# Fitting a nanobody to a light-sensing kinase

A glycine sits in a surface loop of blue-light-activated histidine kinase 1, with no side chain to cover its backbone. That loop, some nearby nonpolar residues and the N-terminal strand form the site for this nanobody design.

Target sequence: MVTSLTDDQLRSLLETEEQDMSVVFSDPNVPDNPMIFVSDEFERQTGYTSAEAVGRNCRFLQGPETNPFAIEAIRQGLKAQTRFTIDVLNYRKDGMPFMNRLRIRPIIDGDGRLIFFAGAQNPV

Starting nanobody: DVQLQASGGGSVQAGGSLRLSCVASQNISNFNMMGWYRQVPGSQRERVALIIGSIIIYAGSVEGRFTISRDNAKNSIYLQMNNLKPEDSAVYYCRANGRDDYWGQGTQVTVSS

Modelled complex:
Amino acid sequence: MVTSLTDDQLRSLLETEEQDMSVVFSDPNVPDNPMIFVSDEFERQTGYTSAEAVGRNCRFLQGPETNPFAIEAIRQGLKAQTRFTIDVLNYRKDGMPFMNRLRIRPIIDGDGRLIFFAGAQNPV
Amino acid sequence: DVQLQASGGGSVQAGGSLRLSCVASQNISNFNMMGWYRQVPGSQRERVALIIGSIIIYAGSVEGRFTISRDNAKNSIYLQMNNLKPEDSAVYYCRANGRDDYWGQGTQVTVSS
């Protein structure tokens, strides 16, 4: 069974407060939980285009100063399939670091199946 | 090392149809993502249609007009493009992603009004 979605249908999964934020959707049912969608604000904040980001796991934004405890906390939150917030150091394409207040939530279909994770990003 | 070869582009009148093909040099069942992007000069590549796992994602501008499909036996993906518009004119690139990210050479689509 194949589900077909448009960008508008993906955007309809955003919560009200996420509409103008840097947001990504990732697909945990694909090996390594790659991003399948990034918002326009993601491109502005990170310097990466959608074509550069989609297909990759969000960890590619991490770098040498990223706190390994934050990385492990993200891993555990994804495993638990819960809503959580964590500050994680990310790097722009030009190499400039920024502290990202990352809010992650699961997106569940009407049958209770995990479809995506949504990650909203706020530089702090 | 994976090679992607895109073909099927050409010139067509508005309202017409084209079918793009992308043949991979390796078994396409090994890729997590395959699909099509397009680019006009001076712009970034934009997503047209992607197959990611069990999901297909279309750009809103092509929804209902374009259909992506795959044929594992031929190591190929296709893009059926119907009701073409002048704004669909671009170089179309196929992409495959798994452990590594691969792009084809591109095939030109030109739609005249």

The structures here are computed, so every effect on binding is a prediction rather than a measurement. Residues are numbered sequentially along each chain, not by an antibody scheme. Each trial makes swaps in the parent, the best binder so far.

## 1. N32Q

Q: Is N32Q, in CDR1, harmful or helpful?

A: Harmful, by prediction, so the parent stays. Binder Asn32 rests against target Val30 and Pro31. Glutamine keeps the amide but adds a carbon, which may not fit, although the variant has no reliable pose to confirm this.

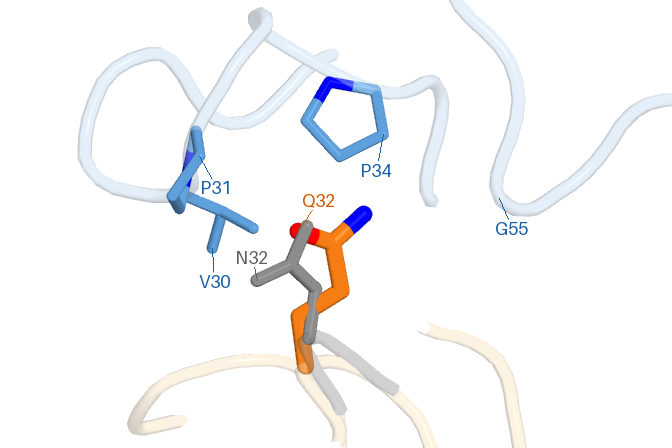
N32Q beside target Val30 and Pro31, with the old side chain gray, the new one orange and target residues blue. These views use one predicted model apiece and draw its polar contacts as dashes; a bond that most other predictions lack is treated as absent in the text.

## 2. I55G and I57M

Q: Is the variant with I55G and I57M, both in CDR2, a stronger binder?

A: No, it is predicted to be weaker and is dropped. Binder Ile55 lies against target Phe116, and binder Ile57 against target Leu10 and Ile36. Glycine removes nonpolar surface while methionine reshapes it, but the variant's placement is uncertain and either could be responsible.

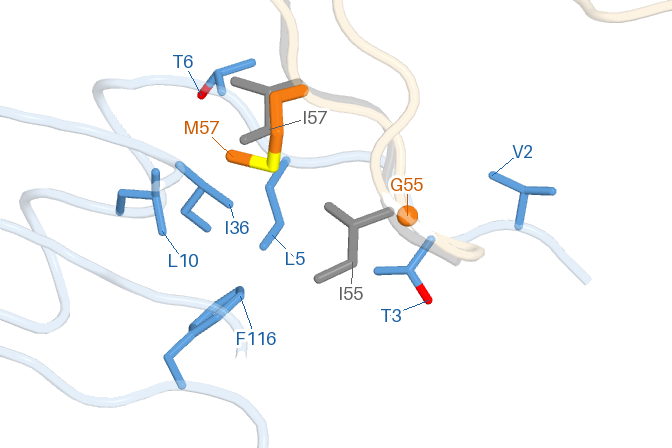
I55G and I57M near target Leu10, Ile36 and Phe116.

## 3. R95G and N97Q

Q: Do R95G and N97Q, in CDR3, help or hurt?

A: They hurt predicted binding, and neither is kept. Binder Arg95 hydrogen-bonds to the backbone of target Ala51 and Val54, while binder Asn97 touches the target's loop glycine, Gly55. No dependable pose emerges. Losing arginine's hydrogen-bond donors is a plausible cause, though the longer glutamine may contribute.

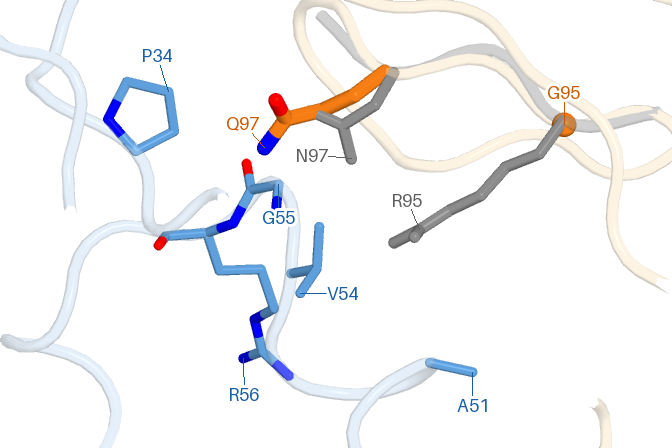
R95G and N97Q, laid onto the parent's pose, near target Ala51, Val54 and Gly55.

## 4. I55L and G98E

Q: Were the binder to carry I55L and G98E, how would it fare?

A: Far better, the prediction says, and this becomes the parent. Binder Leu55 keeps isoleucine's contact with target Phe116 and also reaches target Thr3 and Leu5, perhaps because it branches farther from the backbone. Binder position 98 has no lasting contact before or after, and binder Asn97 leaves target Gly55. The contacts point to leucine, but the swaps are not tested separately.

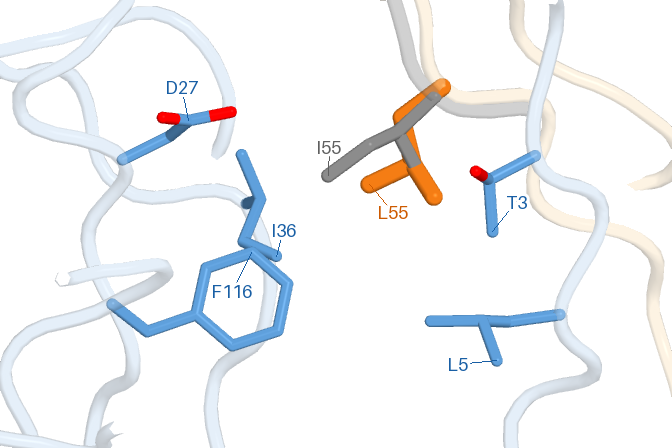
I55L among target Thr3, Leu5 and Phe116.

## 5. I57V and R95K

Q: Is pairing I57V with R95K harmful or helpful?

A: Helpful, as modelled, and both carry forward. The binder's smaller Val57 keeps target Leu10 but gives up Ile36. Binder Lys95, still a positive hydrogen-bond donor, holds the backbone of target Ala51 and Val54 as arginine does. Elsewhere, binder Asn97 regains target Gly55 and binder Ile52 loses target Val30. These shifts do not clearly explain the gain.

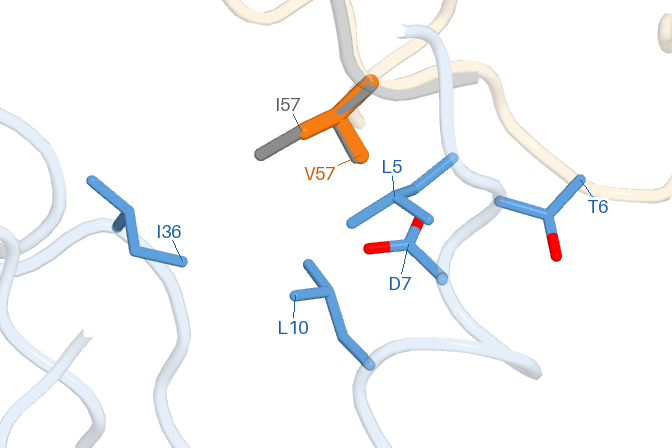
I57V near target Leu10 and Ile36.

## 6. N32Q and K95W

Q: Do N32Q and K95W make a stronger binder?

A: No, a far weaker one is predicted, and the parent stands. The variant finds no convincing pose. Bulky tryptophan probably cannot reproduce lysine's bonds to target Ala51 and Val54, but N32Q is unfavorable alone in trial 1 and may share the blame.

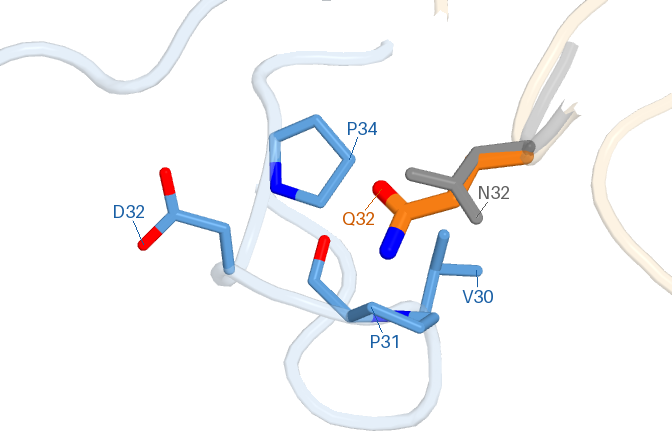
N32Q, laid onto the parent's pose, beside target Val30 and Pro31.

## 7. M33A

Q: Does M33A, in CDR1, help or hurt?

A: It hurts predicted binding badly and is discarded. Binder Met33 spreads over target Pro34, Val54 and Gly55, whereas alanine only grazes Gly55. Binder Asn32 and Gln44 also lose their contacts. The long, flexible methionine seems to fill a space that helps seat the nanobody.

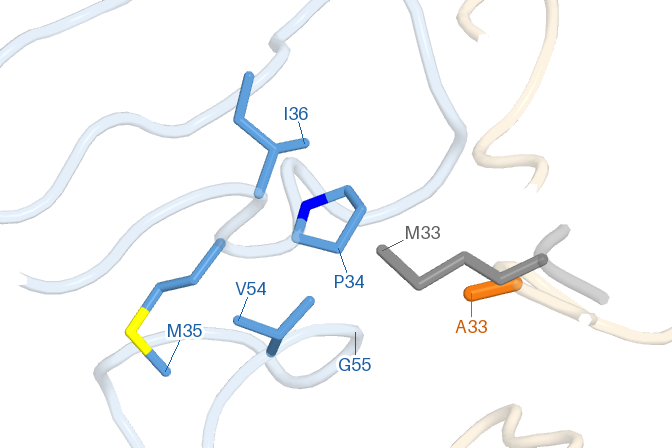
M33A with target Pro34, Val54 and Gly55.

## 8. N97A

Q: How would a binder carrying N97A compare with the parent?

A: It is expected to fare far worse, so asparagine stays. Alanine hardly reaches target Gly55, where asparagine sits closely. Binder Asn32 gains a hydrogen bond to the backbone of target Pro31, but binder Arg99 ends up near target Arg59. Lost packing and repulsion between those positive charges may both matter.

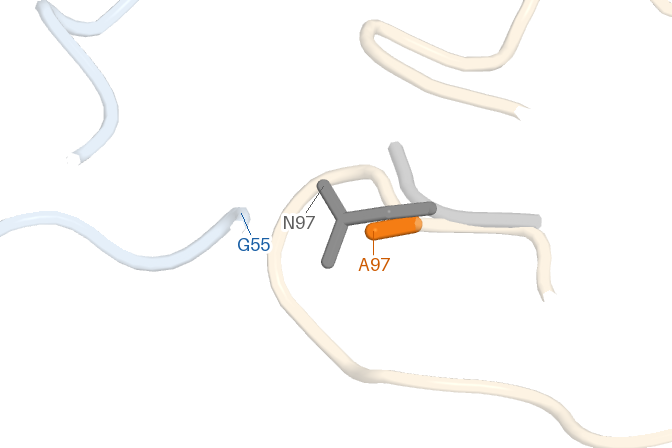
N97A next to target Gly55.

## 9. N97L

Q: Is N97L harmful or helpful?

A: Very harmful, by prediction, and it is rejected. Leucine keeps target Gly55 and adds Arg56, which also gains a salt bridge with binder Asp101. Yet binder Asn32 loses target Val30 and Pro31, and binder Met33 loses target Gly55. Together with N97A, this suggests that a compact polar amide suits the exposed backbone better than a hydrocarbon does.

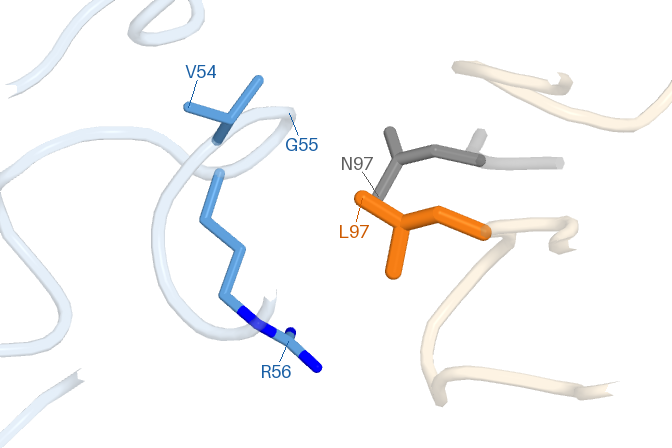
N97L with target Val54, Gly55 and Arg56.

## 10. D100G

Q: Is the D100G variant a stronger binder?

A: No, it is predicted to bind about as well, and the parent is retained. Neither aspartate nor glycine holds a consistent target contact at this CDR3 position, which may be why removing the charge matters little.

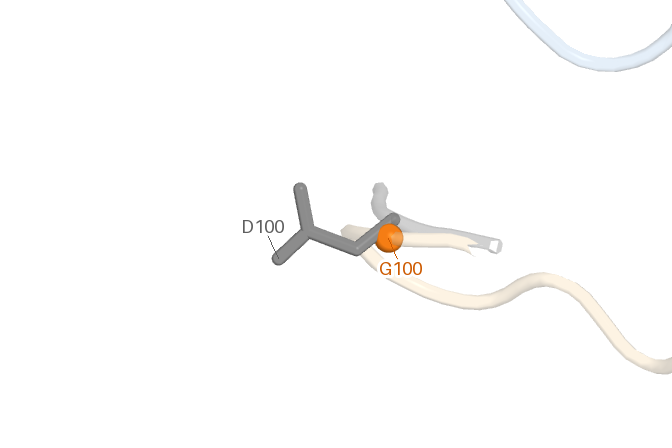
D100G, with no target residue close enough to draw.

## 11. L50V and L55N

Q: Do L50V and L55N help or hurt?

A: They hurt greatly in the model, leaving no trustworthy pose, and both are dropped. Binder Leu50 only brushes target Val54, while binder Leu55 nestles among target Thr3, Leu5 and Phe116. A short polar asparagine in that largely greasy patch is the likelier culprit, though the pairing leaves this open.

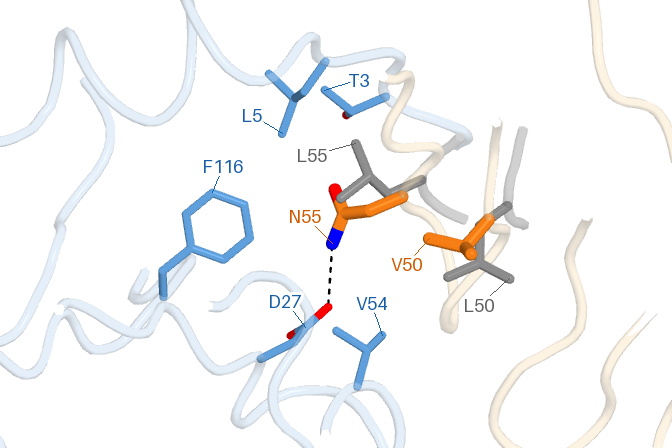
L50V and L55N near target Leu5, Val54 and Phe116.

## 12. N32Q and N97A

Q: Were the binder to carry both N32Q and N97A, how would it fare?

A: Worse, as computed, so the parent remains. Binder Gln32 keeps target Val30 but loses Pro31, and binder Ala97 has no stable hold on target Gly55. The contacts do not explain why the penalty is milder than for N97A alone.

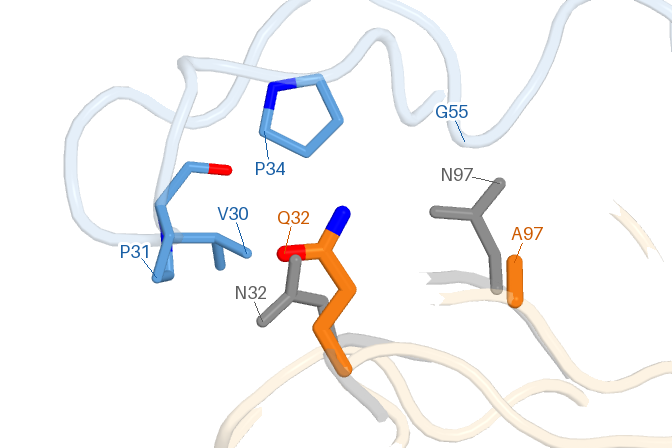
N32Q and N97A with target Val30, Pro31 and Gly55.

## 13. L50S

Q: Is L50S harmful or helpful?

A: Neither, by prediction, and it is not adopted. Serine gives up leucine's glancing touch on target Val54. The binder's CDR2 gains contact with target Val30 and Ile36, while its CDR1 loses target Pro31 and Val54. Binder position 50 appears peripheral.

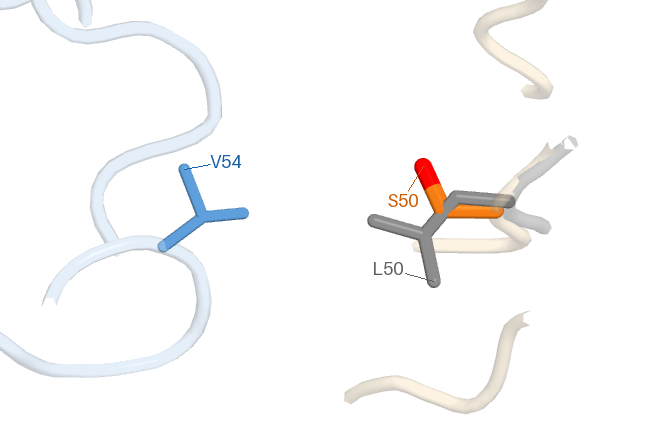
L50S beside target Val54.

## 14. D101N

Q: Is the D101N variant a stronger binder?

A: Yes, it is predicted to be stronger and becomes the parent. Binder Asp101 merely skims target Ala51, Glu52, Val54 and Arg56. Asparagine hydrogen-bonds to the backbone of target Ala51, Glu52 and Val54. The likely reason is that an amide can donate hydrogen bonds to carbonyl oxygens, which a similarly sized carboxylate cannot.

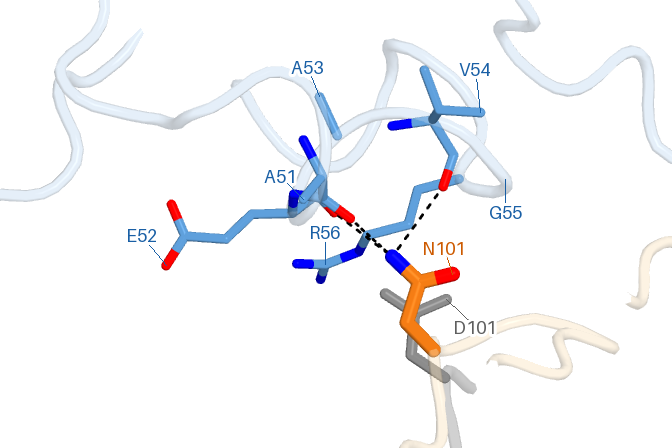
D101N alongside target Ala51, Glu52, Val54 and Arg56.

## 15. L55R and I56V

Q: Do L55R and I56V help or hurt?

A: Neither, in the model, so the parent is unchanged. Binder Arg55 loses target Thr3 and Leu5 but keeps Phe116 and forms a salt bridge with target Asp27. Binder Val56 loses target Val2 while preserving backbone bonds to target Thr3 and Leu5. The new charge pair may offset the lost packing.

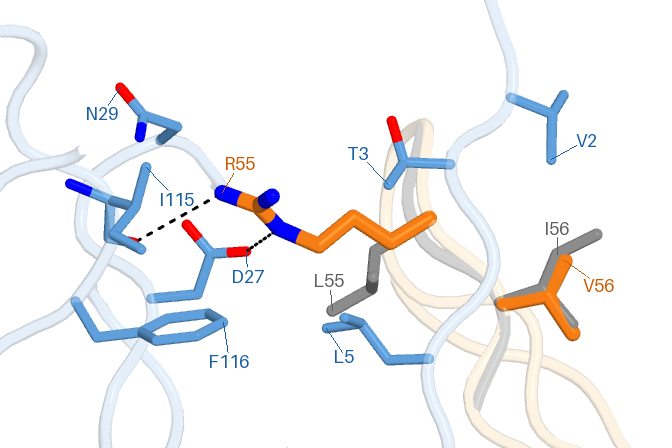
L55R and I56V near target Val2, Asp27 and Phe116.

## 16. I56P

Q: How would the binder fare with I56P?

A: Far worse, the prediction says, and the swap is discarded. Binder Ile56 touches target Val2 and pairs backbone to backbone with target Thr3 and Leu5. The variant has no settled pose. Proline lacks the backbone NH that isoleucine and valine offer, so it probably breaks this strand pairing.

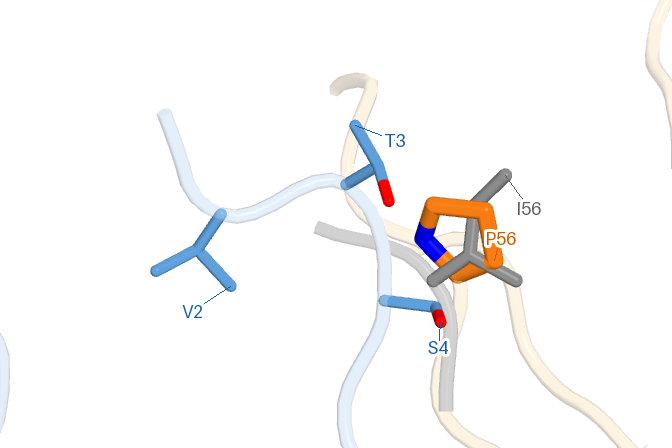
I56P beside target Val2, Thr3 and Ser4.

## 17. S54E and R99K

Q: Are S54E and R99K together harmful or helpful?

A: Very harmful, as modelled, and neither is kept. Binder Ser54 shares a backbone hydrogen bond with target Thr3, while binder Arg99 lightly touches target Gly55 and Arg56. A larger, charged glutamate might disturb the strand pairing, but with two swaps and no reliable pose, the cause is unresolved.

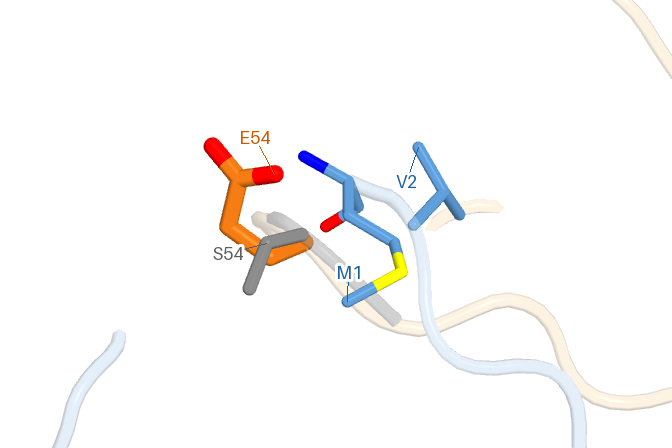
S54E near target Met1 and Val2.

## The resulting design

The best design comes from trial 14 and carries I55L, I57V, R95K, G98E and D101N. It is predicted to bind far better than the start, with a confidently modelled interface.

Final sequence: DVQLQASGGGSVQAGGSLRLSCVASQNISNFNMMGWYRQVPGSQRERVALIIGSLIVYAGSVEGRFTISRDNAKNSIYLQMNNLKPEDSAVYYCKANERDNYWGQGTQVTVSS

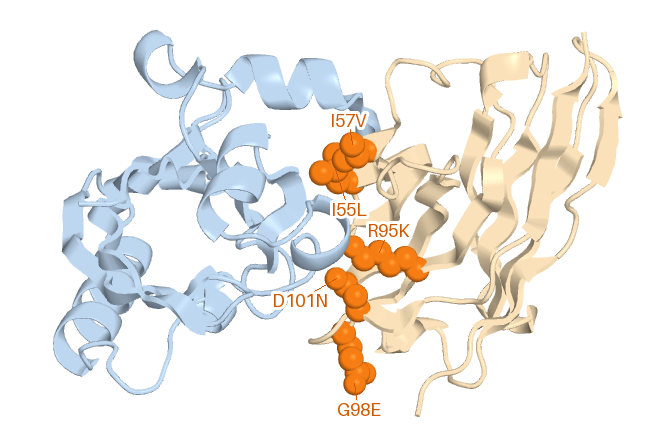
The final complex, with the target pale blue, the binder pale orange and side chains that differ from the start as orange spheres.

## What this target wants

Along the target's N-terminal strand, the predictions favor backbone pairing through binder Ser54, Ile56 and Tyr58. Binder position 55 appears to need enough hydrocarbon to reach target Phe116, supplied by leucine or possibly arginine's long stem. At binder position 57, valine suffices to meet target Leu10.

Around target Gly55, they favor hydrogen-bond donors facing exposed backbone: binder Lys95, Asn97 and Asn101. Beside these, the binder's long Met33 and short Asn32 supply close packing. Framework contacts, including binder Arg47's salt bridge with target Asp7, appear in both the starting and final models but go untested.

The predictions argue against proline at binder position 56, glutamine at 32, alanine at 33, and alanine or leucine at 97. Glycine or asparagine at 55, glycine or tryptophan at 95, and glutamate at 54 are also suspect, though only from paired swaps. Binder positions 50 and 100 appear more forgiving.